# Editing a minibinder against Paraglaciecola RecX

The target was the regulatory protein RecX from Paraglaciecola.

Target sequence: MAENNIKIIKHTITRLLARREHSKSELFKKLIERDFEPDECRQWIAKFCESNIQSDQRFTESLIRTRTGKGVGQRRILQELKEHDIDPDVIANMFKEAQIDWFELAKKVFIKRFSEEAGTDWKARQKQQRFMYYRGFSQEQISYALESVEK

Starting binder sequence: MSLEEKFDEIVKEVLEKNGGKYTEKAFIQLIGGFRRYAQKNKLPESEEKKFKKLMSEFAKAFISKLPEELREEYSELLPLLIDEIRFDEEDD

Modelled complex:
């Protein structure tokens, strides 16, 4: 009984990482939400990071893949990664390795959402641009998507 | 290549990273390796049960080679580790 309680933080981290990749900050947040002692949480997270069982790099790769698969633009993904306190160099490297064509992703997202809307008036275009902006696309990417469907 | 052959490769890779030793670190890396393979290859839902069964078999064999004092601990934890594996892209 007492030995299991001593290792509960370790096992909680193990279970979380078995489910999916987690950032260091996400692990800490989830452990604190369970009222675990903060210094012990930090020590265990550091052990998992040092052994490469936890990796902010793998978390970043996974988040980029998951979010782009859901049609999320780079600006919003970058905001999420910053909220996870991911090293800017890791963020830059993982975006580079992903080799995502953001313009084609914007086009794909736009067509999927608005292909059945025939409206080209000012109100329709404002709605379309607002949606794409909130999805995380840049104005250039939005313009590319709008231009591609006018043909 | 069969799923069993791929699991054999994952075991070999994990052991190489750990000096050929059966340790807690190696076991946890093994579970992570199986998970990453499933996610990277986007296994369909129809294959999840078969995957979990084979993963359980390989994990149990690995646990049997851990230091004796760790075997009960990880044998008890293993069902939770298997049940909580995600095969989709969900990030909750």
């Amino acid at each position: 009984m007492a030995e299991n309680n001593i290792k509960i933080i370790k096992h909680t981290i193990t279970r979380l990482l078995a489910r999916r990749e987690h950032s260091k900050s996400e692990l800490f947040k989830k452990l604190i939400e369970r009222d675990f002692e903060p210094d012990e949480c930090r020590q265990w997270i550091a052990k998992f990071c040092e052994s490469n069982i936890q990796s902010d790099q793998r978390f970043t790769e996974s988040l980029i893949r998951t979010r782009t698969g859901k049609g999320v633009g780079q600006r919003r993904i970058l905001q999420e990664l910053k909220e996870h306190d991911i090293d800017p160099d890791v963020i830059a490297n993982m975006f580079k390795e992903a080799q995502i064509d953001w313009f084609e992703l914007a086009k794909k997202v736009f067509i999927k959402r608005f292909s059945e809307e025939a409206g080209t008036d000012w109100k329709a275009r404002q709605k379309q641009q607002r949606f794409m902006y909130y999805r995380g696309f840049s104005q250039e990417q939005i313009s590319y998507a709008l231009e591609s469907v006018e043909k | 290549m069969s799923l069993e052959e791929k699991f054999d490769e994952i075991v070999k890779e994990v052991l190489e990273k750990n000096g050929g030793k059966y340790t807690e670190k190696a076991f946890i890396q093994l579970i992570g390796g199986f998970r990453r393979y499933a996610q990277k290859n986007k296994l369909p839902e129809s294959e999840e049960k078969k995957f979990k069964k084979l993963m359980s078999e390989f994990a149990k064999a690995f646990i049997s080679k851990l230091p004796e004092e760790l075997r009960e601990e990880y044998s008890e934890l293993l069902p939770l580790l298997i049940d909580e594996i995600r095969f989709d892209e969900e990030d909750d």

Every structure and outcome described here was computed, and none has been confirmed by experiment.

## E89A and E90F

Together, E89A and E90F greatly boosted predicted affinity for the target. Both sat in the binder's C-terminal loop. Glu89 had rested on target Thr66 and made a backbone hydrogen bond to it, whereas Ala89 only grazed target Arg19 and Arg20. Glu90 had lacked a stable partner, but Phe90 nestled against target Arg20, Phe59, Ser62, Leu63 and Thr66.

An aromatic ring on that partly hydrophobic patch plausibly drove the gain, though neither edit was tested alone. Binder Asp92 also gained contacts with target Arg19 and Arg20, while binder Tyr74 lost its hydrogen bond to target Lys10. This variant became the incumbent.

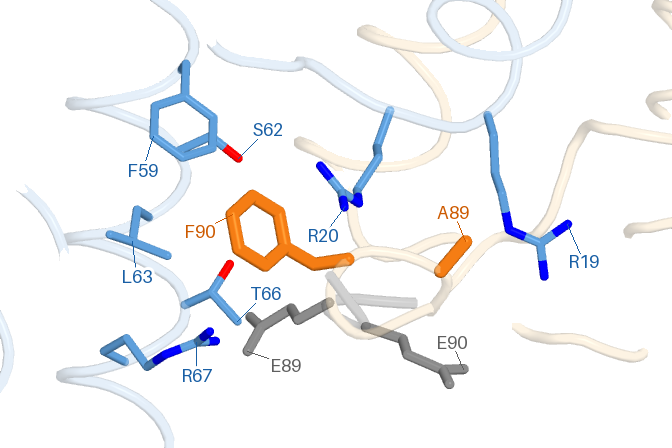
E89A and E90F near target Arg19, Arg20, Phe59, Ser62, Leu63 and Thr66, with old side chains gray, new ones orange and target residues blue. Each close-up shows one of several predicted models, with close polar atoms joined by dashes; the text follows the consensus of the predictions, so the two can differ.

## I28M and L81R

With I28M and L81R applied, predicted binding fell sharply, and no reliable complex emerged. Ile28, in binder helix 2, had packed against target Thr14 and Ile53, and Leu81, in helix 4, against target Thr14 and Arg15. Methionine may have fitted poorly, or the new arginine may have been repelled by Arg15. The incumbent stayed.

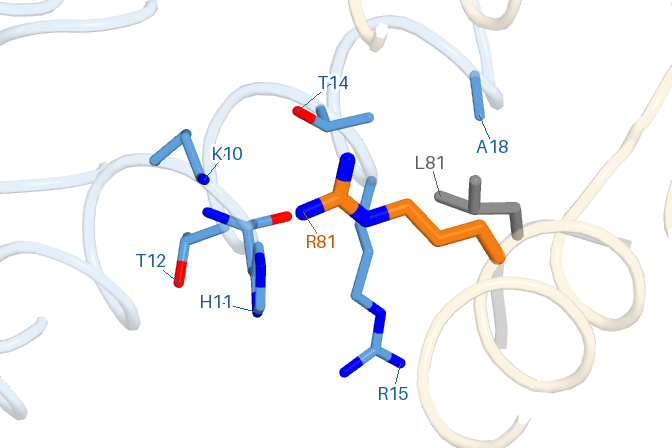
L81R laid onto the incumbent's pose, near target His11, Thr14, Arg15 and Ala18.

## D88I

For complex formation, the computed consequence of D88I was a large loss. Asp88, in the binder's terminal loop, had made no lasting contact with the target, yet the isoleucine variant could not be placed with confidence. The contacts did not explain this, and the edit was dropped.

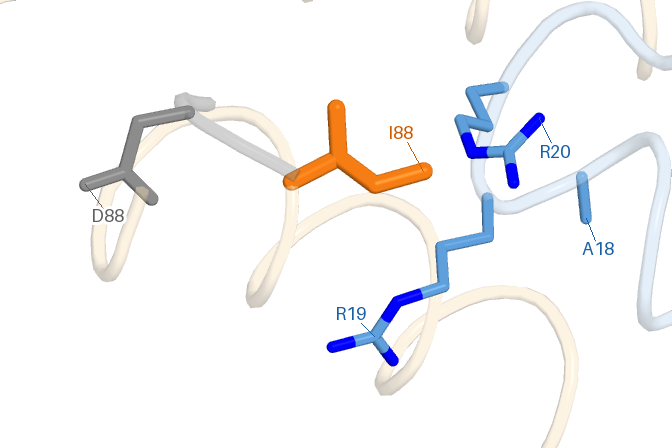
D88I superimposed on the incumbent's pose, beside target Ala18, Arg19 and Arg20.

## D92S

The D92S edit severely compromised predicted affinity. Asp92, the binder's last residue, had formed salt bridges with target Arg19 and Arg20, while neutral Ser92 found no steady partner. Binder Phe90 also lost contact with target Arg20 and Ser62. The acidic side chain probably helped hold the whole loop against this basic surface, so Asp92 was retained.

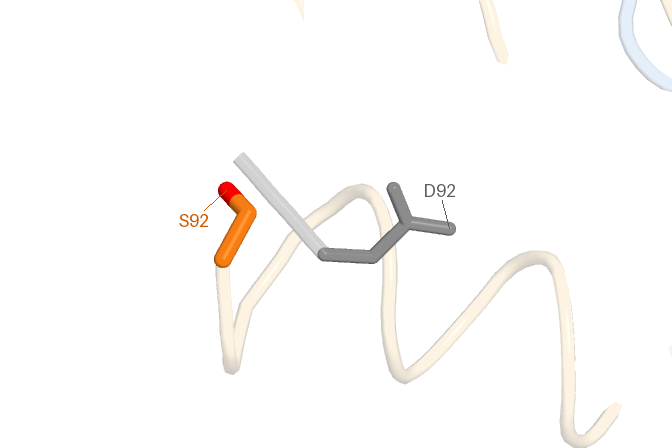
D92S with the old binder laid onto the new pose, and no target residue close enough to be drawn.

## E24K and E73N

With E24K and E73N in place, binding was expected to be much weaker, and the binding mode became uncertain. Glu24 in binder helix 2 and Glu73 in helix 4 had both formed salt bridges with target Lys10, and Glu73 had also hydrogen-bonded to target His11. Reversing one charge and neutralizing the other likely removed the attraction to Lys10. Neither edit was kept.

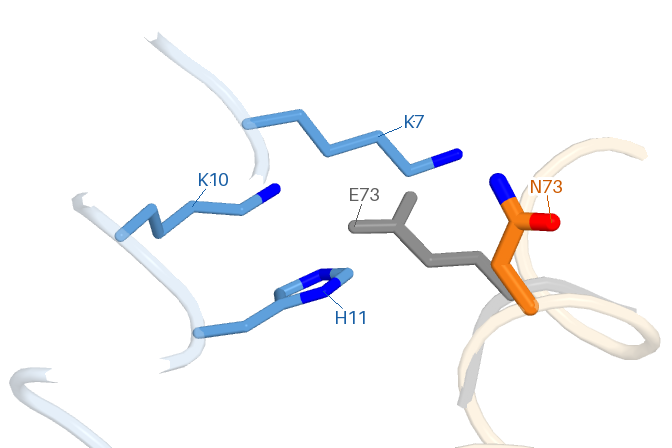
E73N laid onto the incumbent's pose, near target Lys7, Lys10 and His11.

## R36H and D92R

The modelled result of R36H and D92R was a steep loss, with no dependable pose. Arg36, in binder helix 2, had paired with target Glu21, despite lying near the like-charged target Arg58. Histidine is shorter and mostly neutral, making it a weak substitute. At the binder's tail, arginine replaced the acid that had engaged target Arg19 and Arg20. Given D92S, losing that acid might have been enough. The incumbent stood.

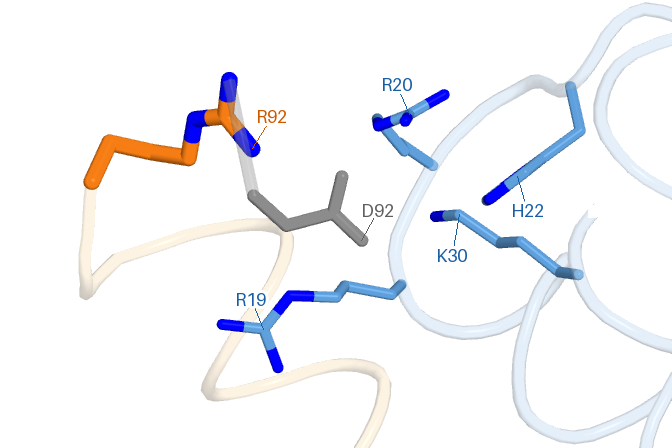
D92R superimposed on the incumbent's pose, near target Arg19, Arg20, His22 and Lys30.

## I31F and Q39M

The pair I31F and Q39M, both in binder helix 2, lowered predicted affinity. Phe31 lay against target Ala18 just as Ile31 had. Gln39 had hydrogen-bonded to the backbone of target Arg19, but Met39, lacking an amide, made no consistent contact. Binder Arg36 also lost its salt bridge to target Glu21. The missing polar contacts offered one explanation, although the bulkier ring could have contributed. Both edits were discarded.

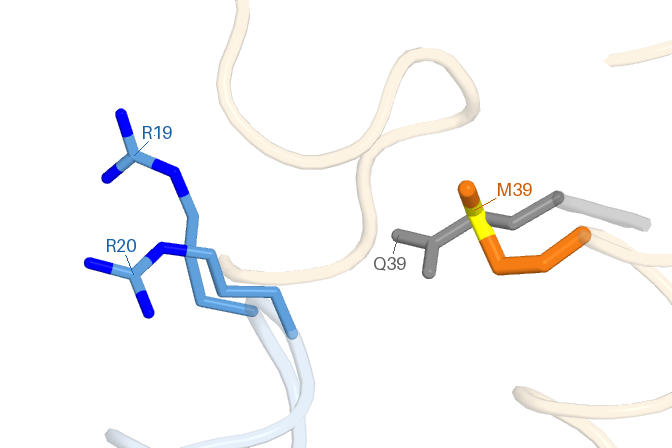
Q39M beside target Arg19 and Arg20.

## I28L and Y74W

With I28L and Y74W applied, computed binding was greatly reduced, leaving no trustworthy pose. Ile28 in binder helix 2 had packed against target Thr14 and Ile53, while Tyr74 in helix 4 had only brushed target Lys10. Leucine's different branching or tryptophan's bulk could have been responsible, and this variant could not distinguish them. It was set aside.

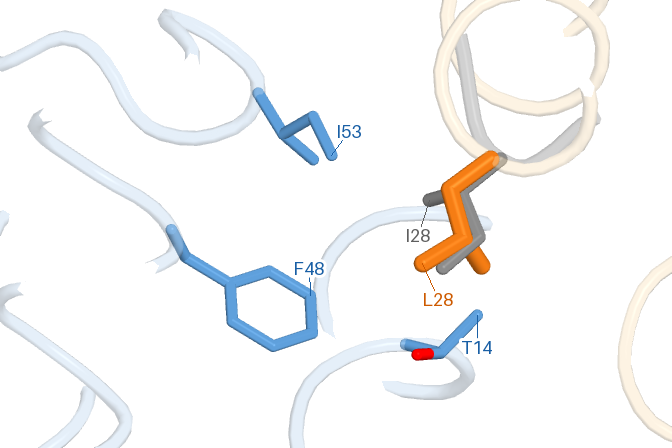
I28L from the paired variant, laid onto the incumbent's pose near target Thr14, Phe48 and Ile53.

## I28L

On its own, I28L brought a large predicted loss in complex formation, again without a credible pose. This edit was therefore sufficient without Y74W. Leucine matches isoleucine in size and is similarly hydrophobic, but branches one carbon farther from the backbone. The site by target Thr14 and Ile53 seemed to select for shape, which would also fit the I28M variant. The binder kept Ile28.

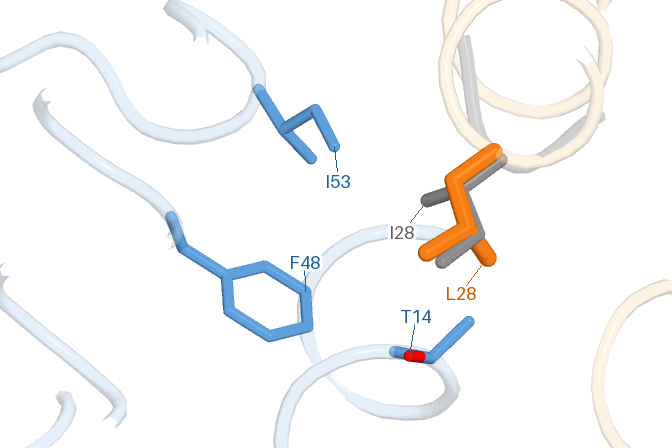
I28L alone, laid onto the incumbent's pose near target Thr14, Phe48 and Ile53.

## E24G and I31E

Combining E24G and I31E in binder helix 2 badly compromised predicted affinity, and the complex could not be modelled reliably. Glycine removed the side chain that had paired with target Lys10, and it also tends to destabilize helices. Glutamate put a charge where Ile31 had made a nonpolar contact with target Ala18. Either might have been costly, and neither was carried forward.

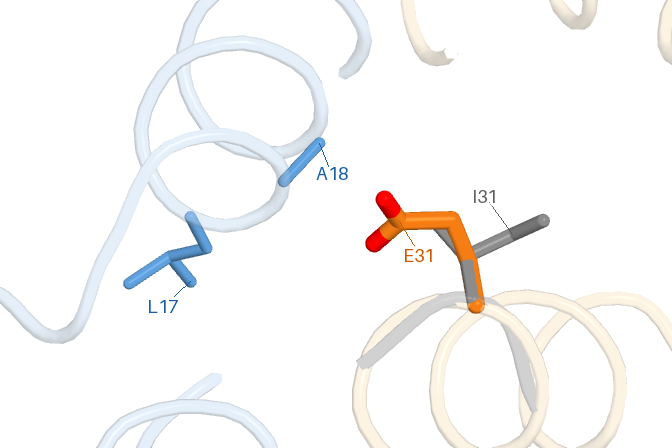
I31E superimposed on the incumbent's pose, beside target Leu17 and Ala18.

## E24D and E84D

With E24D and E84D applied, binding was predicted to drop steeply, with no convincing pose. Glu24 in binder helix 2 had reached target Lys10. Glu84 in helix 4 had formed a salt bridge with target Arg15 and packed against it, Ala18 and Arg19. Both charges were preserved, so aspartate's shorter reach or lower helix propensity may have mattered at one or both sites. The glutamates stayed.

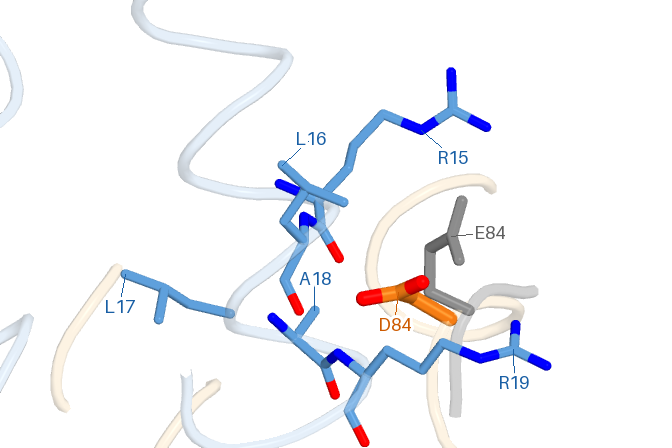
E84D laid onto the incumbent's pose, near target Arg15, Ala18 and Arg19.

## L80E

For L80E, the computed consequence was a clear gain in complex formation. Leu80, in binder helix 4, had simply leaned on target Arg15. Glu80 kept that packing and added a salt bridge, probably because glutamate offers both a short hydrocarbon stretch and a complementary charge.

The gain came even though binder Glu84 lost its own salt bridge to Arg15, and binder Asp92 lost the one to target Arg20. This variant became the incumbent, carrying L80E alongside E89A and E90F.

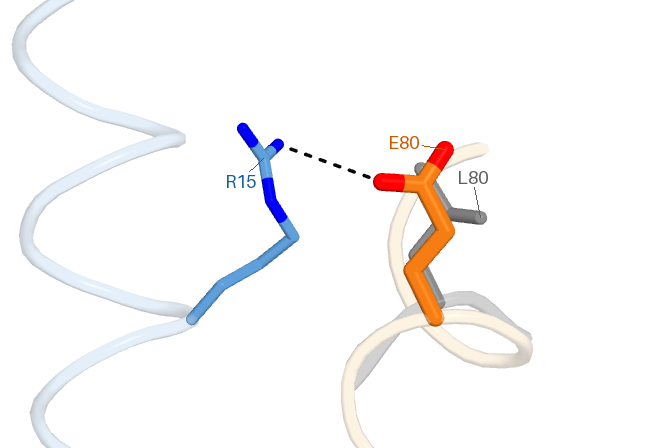
L80E next to target Arg15.

## R86K and D91E

The loop edits R86K and D91E left predicted affinity about the same. Binder Lys86 packed on target Arg19 as Arg86 had, without the close approach of like charges. Asp91 had formed a salt bridge with target Lys70, whereas Glu91 only skimmed Lys70 and Arg19. Binder Asp88 took over the pairing with Lys70, and Phe90 added contact with target Arg67, perhaps evening things out. The incumbent remained.

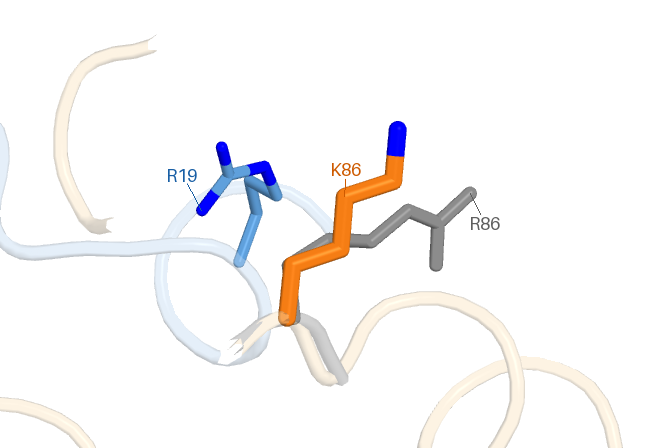
R86K next to target Arg19.

## E73R and A89V

With E73R and A89V applied, modelled binding was much reduced. Glu73 in binder helix 4 had formed salt bridges with target Lys7 and Lys10 and a hydrogen bond with His11. Ala89, in the loop, had made a backbone hydrogen bond to target Arg19. The binder now adopted a different pose, in which neither new residue held a steady contact. Repulsion between Arg73 and the lysines was a plausible cause, though valine's share was unknown. Both edits were dropped.

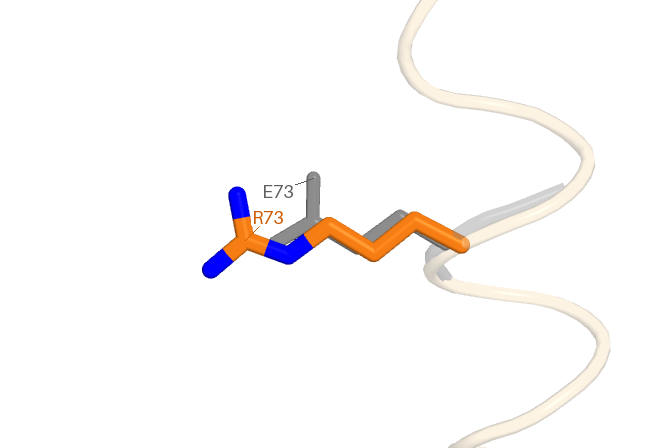
E73R with the old binder laid onto the new pose, and no target residue near enough to be drawn.

## K40D and D92Y

The predicted effect of K40D and D92Y was a heavy loss, with the binder's placement left in doubt. Lys40, in binder helix 2, had made only glancing contact with target Glu61 and Arg65. Asp92 at the tail had formed a salt bridge with target Arg19, which tyrosine could not reproduce. That fitted the earlier replacements of Asp92, although K40D might have added to the damage. The incumbent stayed.

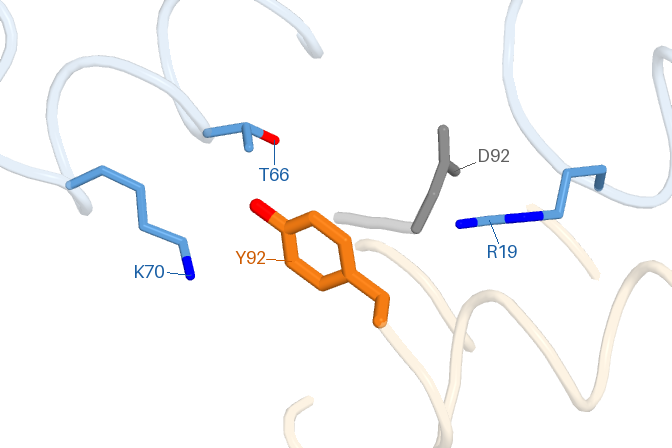
D92Y superimposed on the incumbent's pose, near target Arg19, Thr66 and Lys70.

## E73D

The E73D edit sharply weakened predicted affinity. Glu73 had engaged target Lys7, Lys10 and His11 from binder helix 4, but the pose shifted and Asp73 paired with target Arg130 instead. Binder Glu84 also lost its packing against target Arg15 and Arg19. Together with the asparagine and arginine variants, this suggested that position 73 needed glutamate's length as well as its charge. Glu73 was retained.

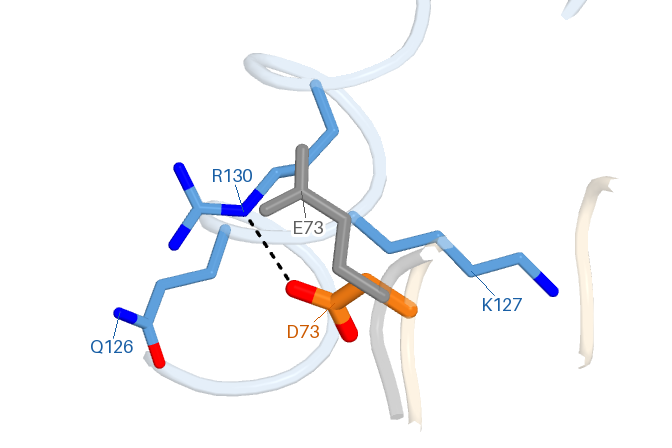
E73D with the old binder laid onto the new pose, near target Gln126, Lys127 and Arg130.

## L77N and E84Y

With L77N and E84Y applied in binder helix 4, binding was expected to be far weaker. Leu77 had packed against target His11, which the polar Asn77 hardly reached. Tyr84 packed on and hydrogen-bonded to target Arg15, but lacked Glu84's contacts with target Ala18 and Arg19. Binder Ile28 also lost contact with target Phe48. The new hydrogen bond apparently could not offset the lost packing, and neither edit was kept.

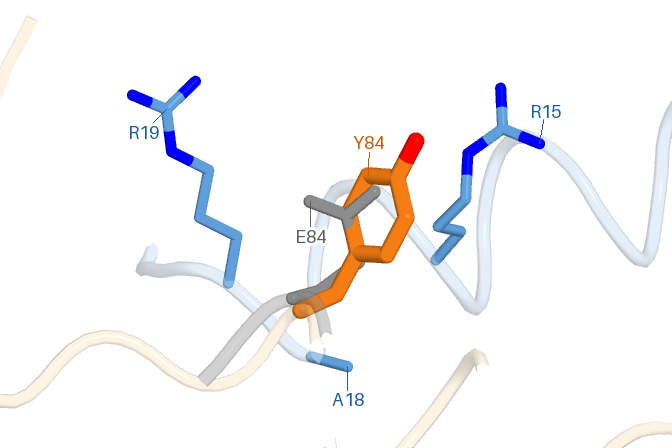
E84Y near target Arg15, Ala18 and Arg19.

## The resulting design

The best design carried L80E, E89A and E90F. Its predicted binding was far better than that of the starting binder, and its interface was modelled with confidence.

Final binder sequence: MSLEEKFDEIVKEVLEKNGGKYTEKAFIQLIGGFRRYAQKNKLPESEEKKFKKLMSEFAKAFISKLPEELREEYSELLPELIDEIRFDAFDD

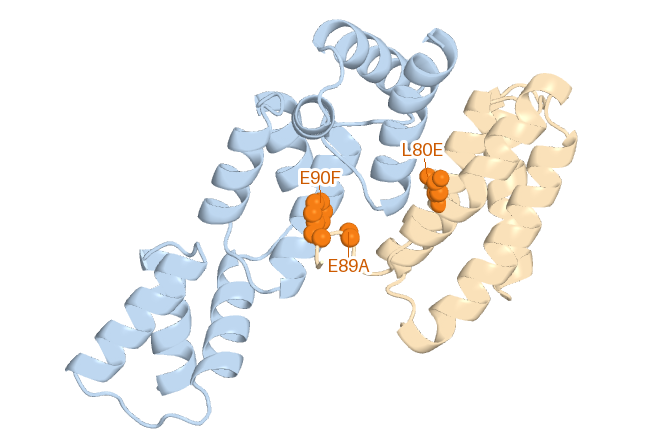
The whole final complex, with the target pale blue, the binder pale orange and side chains that differ from the start as orange spheres.

## What RecX wants from a binder

The predictions favored acidic side chains facing the target's basic surface. The best-supported were binder Glu73 at target Lys7, Lys10 and His11, Glu80 at target Arg15, and Asp92 at target Arg19. Binder Glu24 and Glu84 also looked worth keeping, though they were only changed alongside other residues.

Nonpolar contacts appeared to need the right shape. The models favored binder Ile28 against target Thr14, Phe48 and Ile53, and Phe90, introduced with Ala89, on the patch around target Phe59 and Leu63. Binder Ile31, Leu77 and Leu81 supplied further packing, while Arg35 and Arg36 paired with target Glu21 and Gln39 bonded to the backbone of target Arg19.

The predictions argued against removing or reversing the binder's key acidic charges, and against replacing Asp88 with isoleucine. They also warned against assuming that a conservative swap is harmless, since I28L and E73D each caused a large computed loss alone. Only the charge-preserving loop pair R86K and D91E left predicted binding essentially unchanged.